# A nanobody against the ribonuclease P protein component

The target was the ribonuclease P protein component from *Buchnera aphidicola*.

Target sequence: MNKNYFFSKKLRLLNYVDINKVYKNHSFFRIKAFQMIILSRLSYLEYPRLCINISKKYIKLSCDRNRIKRLVRESFRKLQYDLIKMDYIILFTSNISNISNIILNRNLGNLWNYYVFPNY

Starting nanobody, numbered sequentially rather than by an antibody scheme: EVQLVESGGGLVQPGGSLRLSCTASGMDGRILLMGWYRQAPGNQRELAATIFLGIVKRYADSVKGRFTISRDKNTVYLQMNSLKPEDTAVYYCHLVLAKRGYALKEYWGQGTQVTVSS

Computed backbone of the complex, before any changes:
């Protein structure tokens, strides 16, 4: 069966109850770097899921929020078969709208690397 | 096949210390999480401590400041200090493995008795 790399509907963490489980103080895990936080929770599904939470408090322009969401989704969908199959929420702790796409992509890759299987 | 070998339990007086260890072997995946759960008679099994990715530690509120979890390769340790009678329980090693292409799998040790009594 051929793999696809789309950010398909199943990879989207949309259910309010499931999102709250990642936020609550049972079983969630937290890694912070590059002014971003990844919250993660064991899900036992056959695929990872992603929720992106960008606060208007930190990133005021909608064009900047949309650009950052696109880069996050692109980094996630390309890694979907290499990521540990958990539920993920990505949060932003400061205004990163001035960070270039190249630097943001690199930082996302380094951040996701905590959750990626080694190739060997 | 995955095996978990636990040791370090026993009988100790209140205020004493014990160190639990659990060694995992036969794994066909990456260790995502190792930890300790405990179960007192008549109670549900509850989290005592866990270490995620070898770096992110979490503790139950009832043991914070007294218990320290650590991991060296395939072995997880639980240093238990200032033990109280309320810490009396069977302590179970917990392992979660991640394997490329598969859902997460969890494994449990047989348990080791910790008894805190005069």

Every structure and every effect on binding described here was predicted by computation rather than measured.

## The CDR3 loop and the surface around target Phe29

The first variant changed the binder's tyrosine 102 to tryptophan. What this did, basically, was cut predicted binding sharply relative to the starting design, which remained the parent. Tyr102, in CDR3, had only grazed the target's Glu46 and Lys85, and with tryptophan the complex could not be modelled reliably. The larger ring may have been hard to accommodate, but such slight contacts do not explain so large a loss.

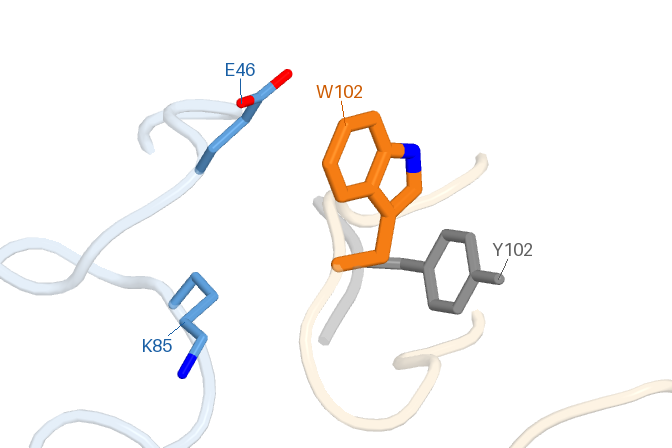
Tyrosine 102 to tryptophan near target Glu46 and Lys85, with the old side chain in gray, the new one in orange and target residues in blue. Here and below, any dashes link polar atoms that lie close in one sampled model; the description keeps to bonds found in a majority of the models.

The effect of phenylalanine 52 to leucine on predicted binding, judged against the parent, was a reduction. In CDR2, Phe52 had lain against the target's Phe29, Met86 and Tyr115, a hydrophobic and largely aromatic cluster. Leucine retained only Phe29. In this background the smaller side chain apparently left part of the cluster uncovered, and the mutation was dropped.

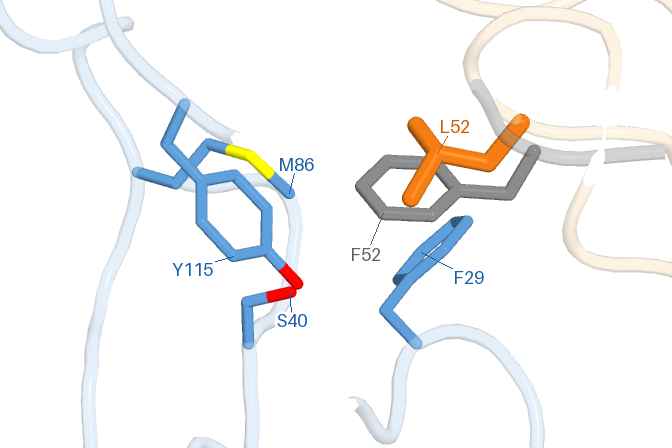
Phenylalanine 52 to leucine, with target Phe29, Ser40, Met86 and Tyr115.

Next came leucine 33 to lysine, and the computed verdict was a severely impaired binder. Leu33, in CDR1, had rested on the target's Phe29, whereas the lysine variant found no convincing binding position. Burying a charge against a nonpolar patch means stripping away its water with little in return, which was probably the difficulty.

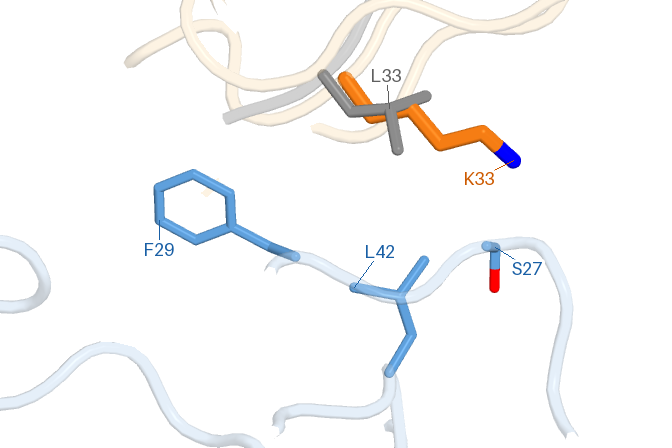
Leucine 33 to lysine, with target Ser27, Phe29 and Leu42.

When the binder took on phenylalanine 52 to leucine together with glycine 101 to leucine, its predicted engagement with the target was badly impaired. No dependable pose remained to compare with the parent, where Phe52 covered target Phe29, Met86 and Tyr115 and Gly101 brushed target Glu46 and Lys85. Leu52 alone had cost less, so replacing the CDR3 glycine probably added to the damage.

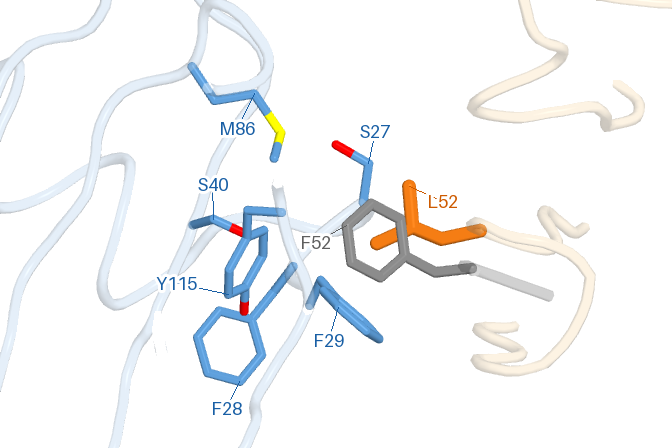
Phenylalanine 52 to leucine in the double mutant, with target residues including Phe29, Met86 and Tyr115.

Once arginine 100 to glutamate was in the sequence, predicted affinity was far lower. Arg100 had tied CDR3 to the target through a salt bridge with Asp82, packing against Asp82 and Phe117, and hydrogen bonds to the backbone of Phe117 and Pro118. The glutamate variant could not be placed with confidence. Glutamate cannot donate those hydrogen bonds and would be expected to repel the aspartate. The starting design was still the parent.

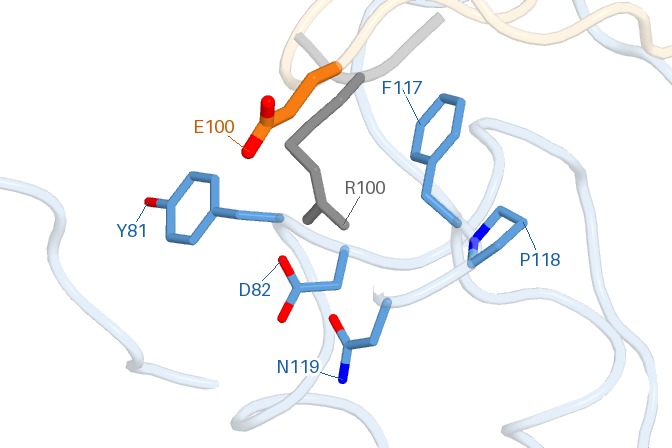
Arginine 100 to glutamate, with target Tyr81, Asp82, Phe117, Pro118 and Asn119.

## Target Phe29, Tyr44 and the patch near Pro118

For this binder, arginine 58 to leucine combined with glutamate 106 to aspartate helped predicted binding, and the double mutant became the parent. In CDR2, Arg58 had leaned on the target's Phe28, while Leu58 met Phe29 instead. In CDR3, Asp106 kept the glutamate's hydrogen bond to target Tyr44 and also packed against that residue. Target Leu42 meanwhile gained contact with the binder's Leu33 and lost it with Val96. Either a nonpolar partner for Phe29 or a closer fit at Tyr44 could account for the gain, since neither mutation was tested alone.

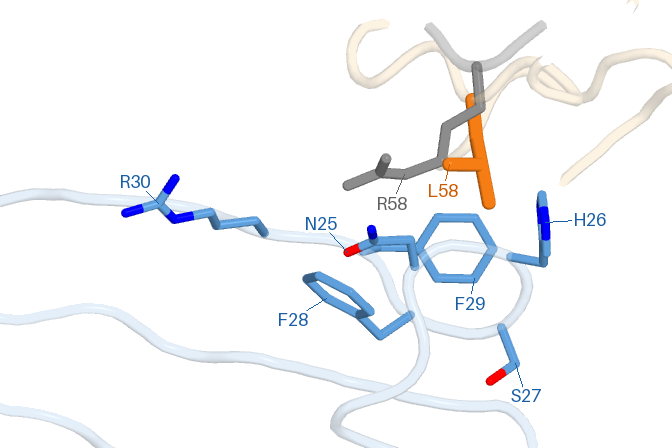
Arginine 58 to leucine, with the target stretch from Asn25 to Arg30, including Phe28 and Phe29.

What leucine 33 to phenylalanine did to this parent was weaken its predicted binding drastically. Leu33 now touched both Phe29 and Leu42 on the target, and with the aromatic ring in its place no credible complex emerged. Taken with the lysine result, this suggested that the site needed the right shape as well as nonpolar character.

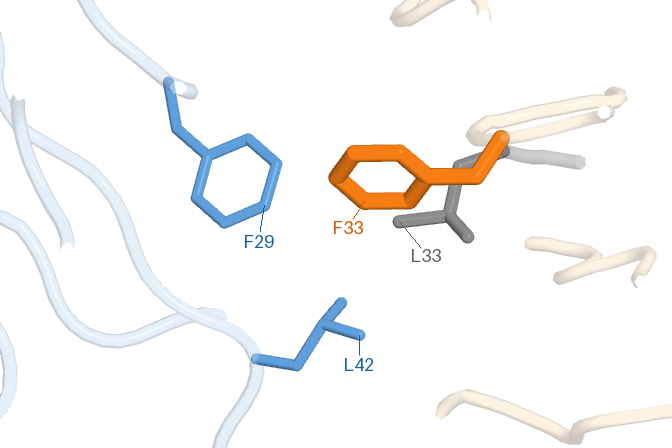
Leucine 33 to phenylalanine, with target Phe29 and Leu42.

Judged against the parent, the effect of phenylalanine 52 to isoleucine was a large reduction in modelled binding. The phenylalanine had still spanned target Phe29, Met86 and Tyr115, but the isoleucine variant had no trustworthy pose. Leucine had at least preserved one, though on the earlier parent. Isoleucine branches right beside the backbone, which may have suited this spot poorly.

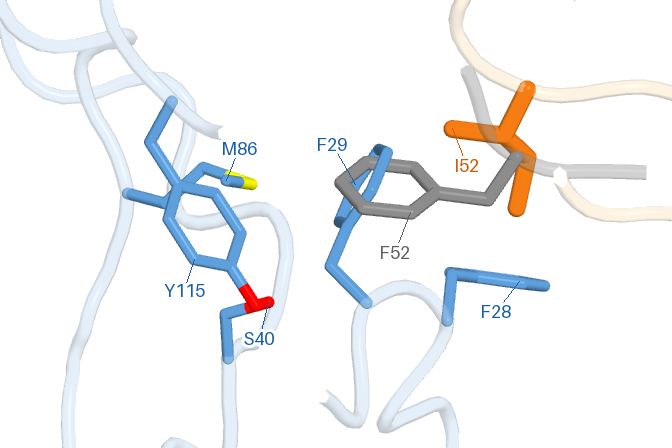
Phenylalanine 52 to isoleucine, with target Phe28, Phe29, Ser40, Met86 and Tyr115.

For arginine 30 to phenylalanine, the predicted verdict was an improved binder, and this variant took over as the parent. Arg30, in CDR1, had made only glancing contact with the target's Phe117. Phe30 settled against target Ile84 and Pro118. Aromatic rings stack well on proline, and the gain plausibly came from trading a loosely engaged charge for a flat nonpolar face.

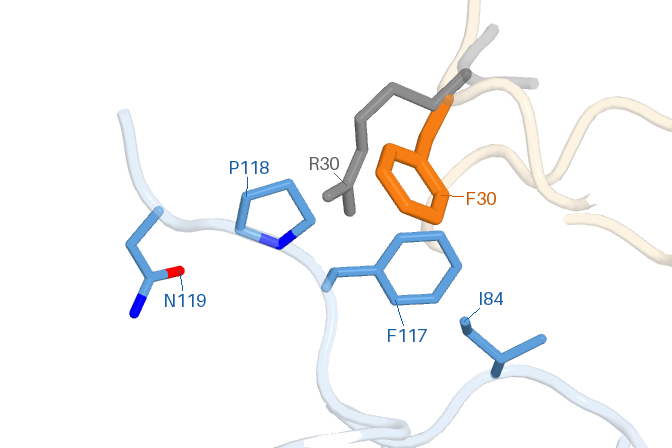
Arginine 30 to phenylalanine, with target Ile84, Phe117, Pro118 and Asn119.

When the binder took on leucine 33 to phenylalanine along with tyrosine 59 to alanine, its expected engagement was greatly impaired. Phe33 kept target Leu42 but lost Phe29, and position 59 in CDR2 had no consistent target contact in either form.

The surrounding interface shifted too. The binder's Thr50 left target Phe29, Ile55 left Tyr114, and Leu58 left His26 while picking up Phe28. Its Phe30 gained target Phe117, and Val96 regained Leu42. The ring at 33 may have displaced CDR2, consistent with its poor showing alone, although Ala59 could have contributed. Neither mutation was kept.

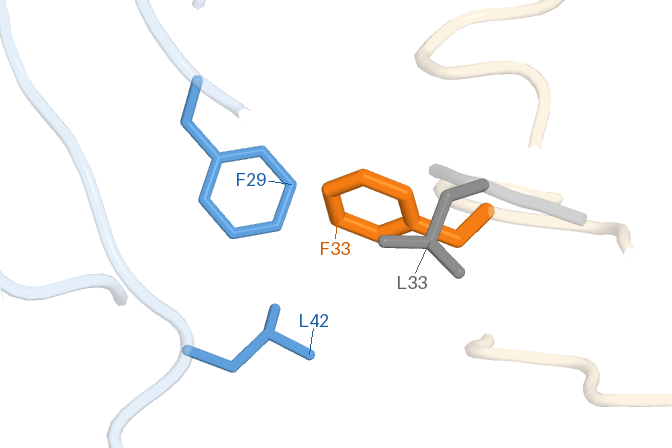
Leucine 33 to phenylalanine in the double mutant, with target Phe29 and Leu42.

Once phenylalanine 52 to leucine was in the current sequence, predicted affinity was higher, and this variant became the parent. Leu52 gave up target Met86 but held both Phe29 and Tyr115, and the binder's Val96 recovered its contact with target Leu42.

The same mutation had lost Tyr115 and lowered predicted binding in the starting design. Phe30, Leu58 and Asp106 had arrived since then, and they may have seated the binder so that a smaller side chain was enough. The value of leucine here evidently depended on the rest of the sequence.

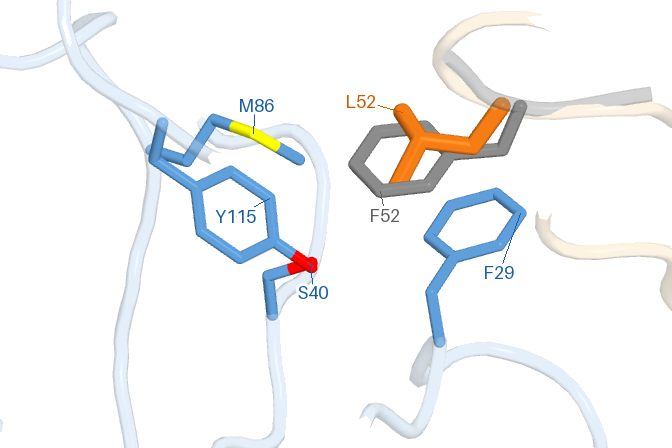
Phenylalanine 52 to leucine, with target Phe29, Ser40, Met86 and Tyr115.

## Around target Lys85, His26, Tyr115 and Phe117

For this binder, leucine 104 to methionine strongly hindered predicted binding. Met104, in CDR3, kept the leucine's contacts with target Leu42 and Tyr44 and reached Lys85 as well. The binder's Arg100 gained a hydrogen bond to the backbone of target Tyr81, but Gly101 lost the backbone hydrogen bond it had been making to Lys85. The longer, more flexible side chain may have nudged the loop out of position, at a cost the added contacts did not repay.

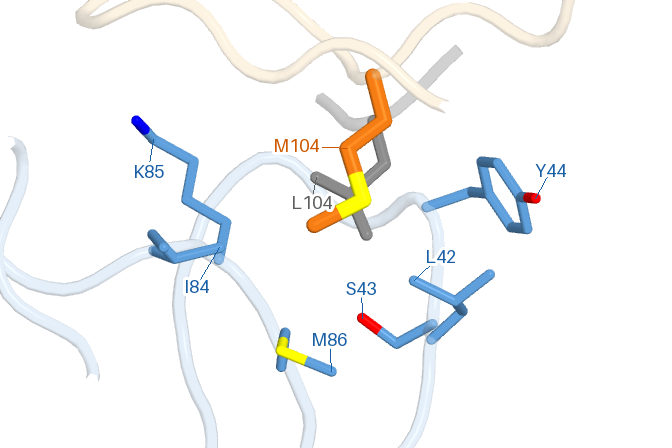
Leucine 104 to methionine, with target Leu42, Ser43, Tyr44, Ile84, Lys85 and Met86.

What phenylalanine 30 to tryptophan and leucine 58 to phenylalanine did together was reduce computed binding steeply. Trp30 touched the same target residues as before, Ile84 and Pro118, while Phe58 retained His26 but lost Phe29. The binder's Leu32 also came away from target Met86, and Thr50 from Phe29. The extra bulk seems to have loosened the fit around Phe29, though the loss could not be assigned to either mutation.

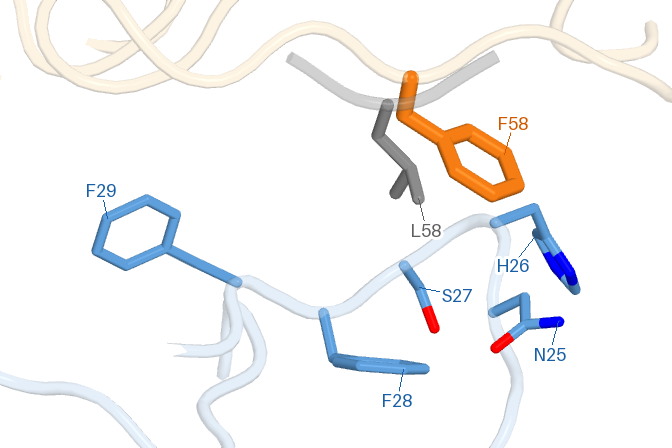
Leucine 58 to phenylalanine in the double mutant, with target Asn25, His26, Ser27, Phe28 and Phe29.

The effect of leucine 53 to valine, measured against the parent's prediction, was a large drop in expected binding. Leu53, in CDR2, had sat against the target's Tyr115, whereas Val53 merely skimmed Tyr114. Valine is just one carbon smaller, but it probably lacked the reach to cover the Tyr115 ring.

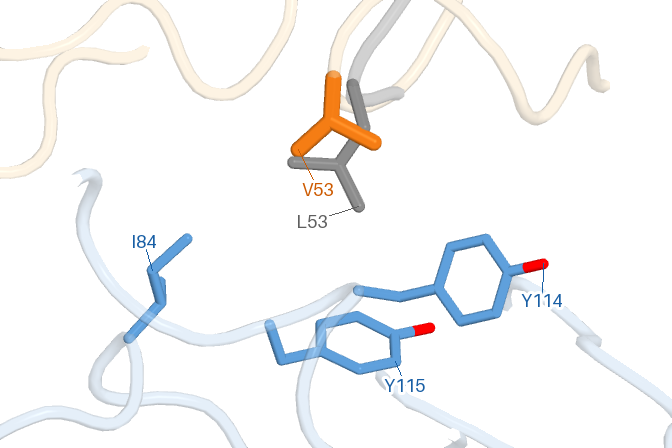
Leucine 53 to valine, with target Ile84, Tyr114 and Tyr115.

Glycine 101 to leucine was then tried alone, and the modelled verdict was a much poorer binder. The backbone hydrogen bond from Gly101 to target Lys85 gave way to a marginal touch. The binder's Leu47 gained target His26 and Ala103 gained Glu46, while Val96 lost Leu42. Glycine allows backbone angles that other residues resist, and the loop may have needed that freedom. As with Met104, a large predicted loss coincided with the breaking of this hydrogen bond.

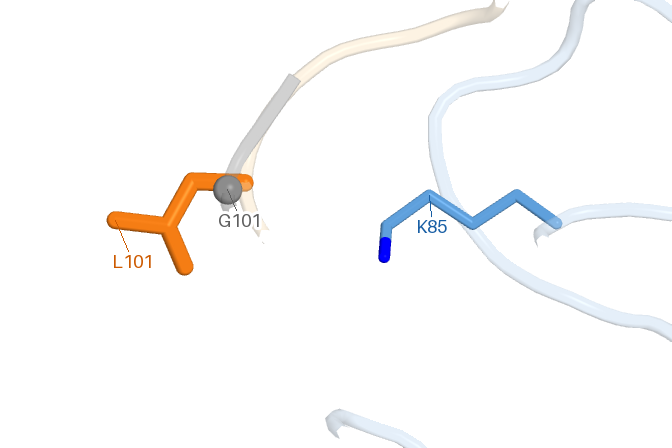
Glycine 101 to leucine, with target Lys85.

When the binder took on lysine 99 to arginine, its predicted engagement was essentially preserved. Both side chains at this CDR3 position only brushed the target's Phe117, so exchanging one long cation for another presumably changed little. The parent was retained.

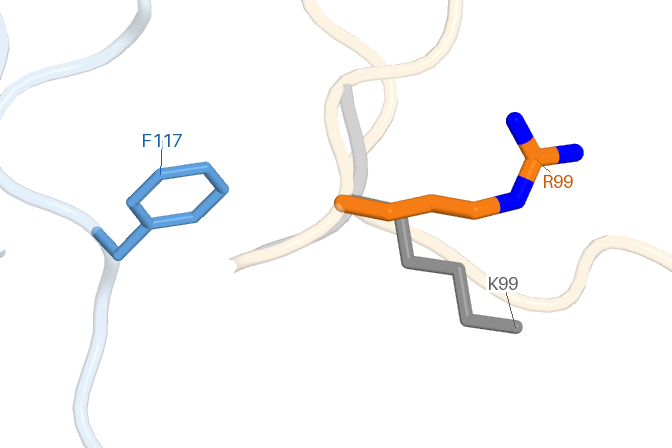
Lysine 99 to arginine, with target Phe117.

## The whole interface

The best design carried arginine 30 to phenylalanine, phenylalanine 52 to leucine, arginine 58 to leucine and glutamate 106 to aspartate. Its interface was modelled with confidence, and its predicted binding was far better than that of the starting nanobody.

Final sequence: EVQLVESGGGLVQPGGSLRLSCTASGMDGFILLMGWYRQAPGNQRELAATILLGIVKLYADSVKGRFTISRDKNTVYLQMNSLKPEDTAVYYCHLVLAKRGYALKDYWGQGTQVTVSS

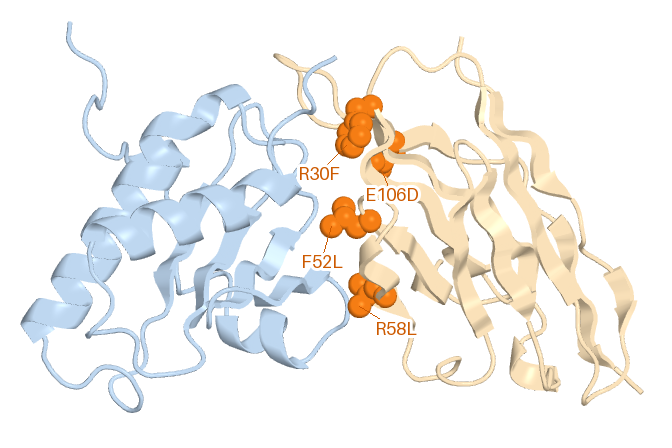
The final complex, with the target in pale blue, the binder in pale orange and the side chains that differ from the start as orange spheres.

The predictions favored closely fitted nonpolar side chains over the target's hydrophobic surface. Target Phe29 was the hub, surrounded by the binder's Leu33, Thr50, Leu52, Val56 and Leu58. Target Tyr115 was covered by Leu52 and Leu53, with leucine at 52 preferred only after the other mutations were in place. Target Ile84 and Pro118 suited an aromatic ring at binder position 30, while Leu32 and Ala98 also lay against Ile84.

In CDR3, the predictions favored arginine at 100 opposite target Asp82, glycine at 101 for the backbone hydrogen bond to Lys85, and leucine at 104 against Leu42 and Tyr44. A carboxylate at 106 held target Tyr44 by a hydrogen bond, and position 99 accepted either lysine or arginine.

They argued against lysine or phenylalanine at binder position 33, the beta-branched isoleucine at 52 or valine at 53, a reversed charge at 100, and enlarging 30 and 58 together. Leucine at 101, tryptophan at 102 and methionine at 104 were also disfavored. Added bulk and new contacts were no guarantee of better predicted binding, particularly when they disturbed the packing around target Phe29 or the hydrogen bond to Lys85.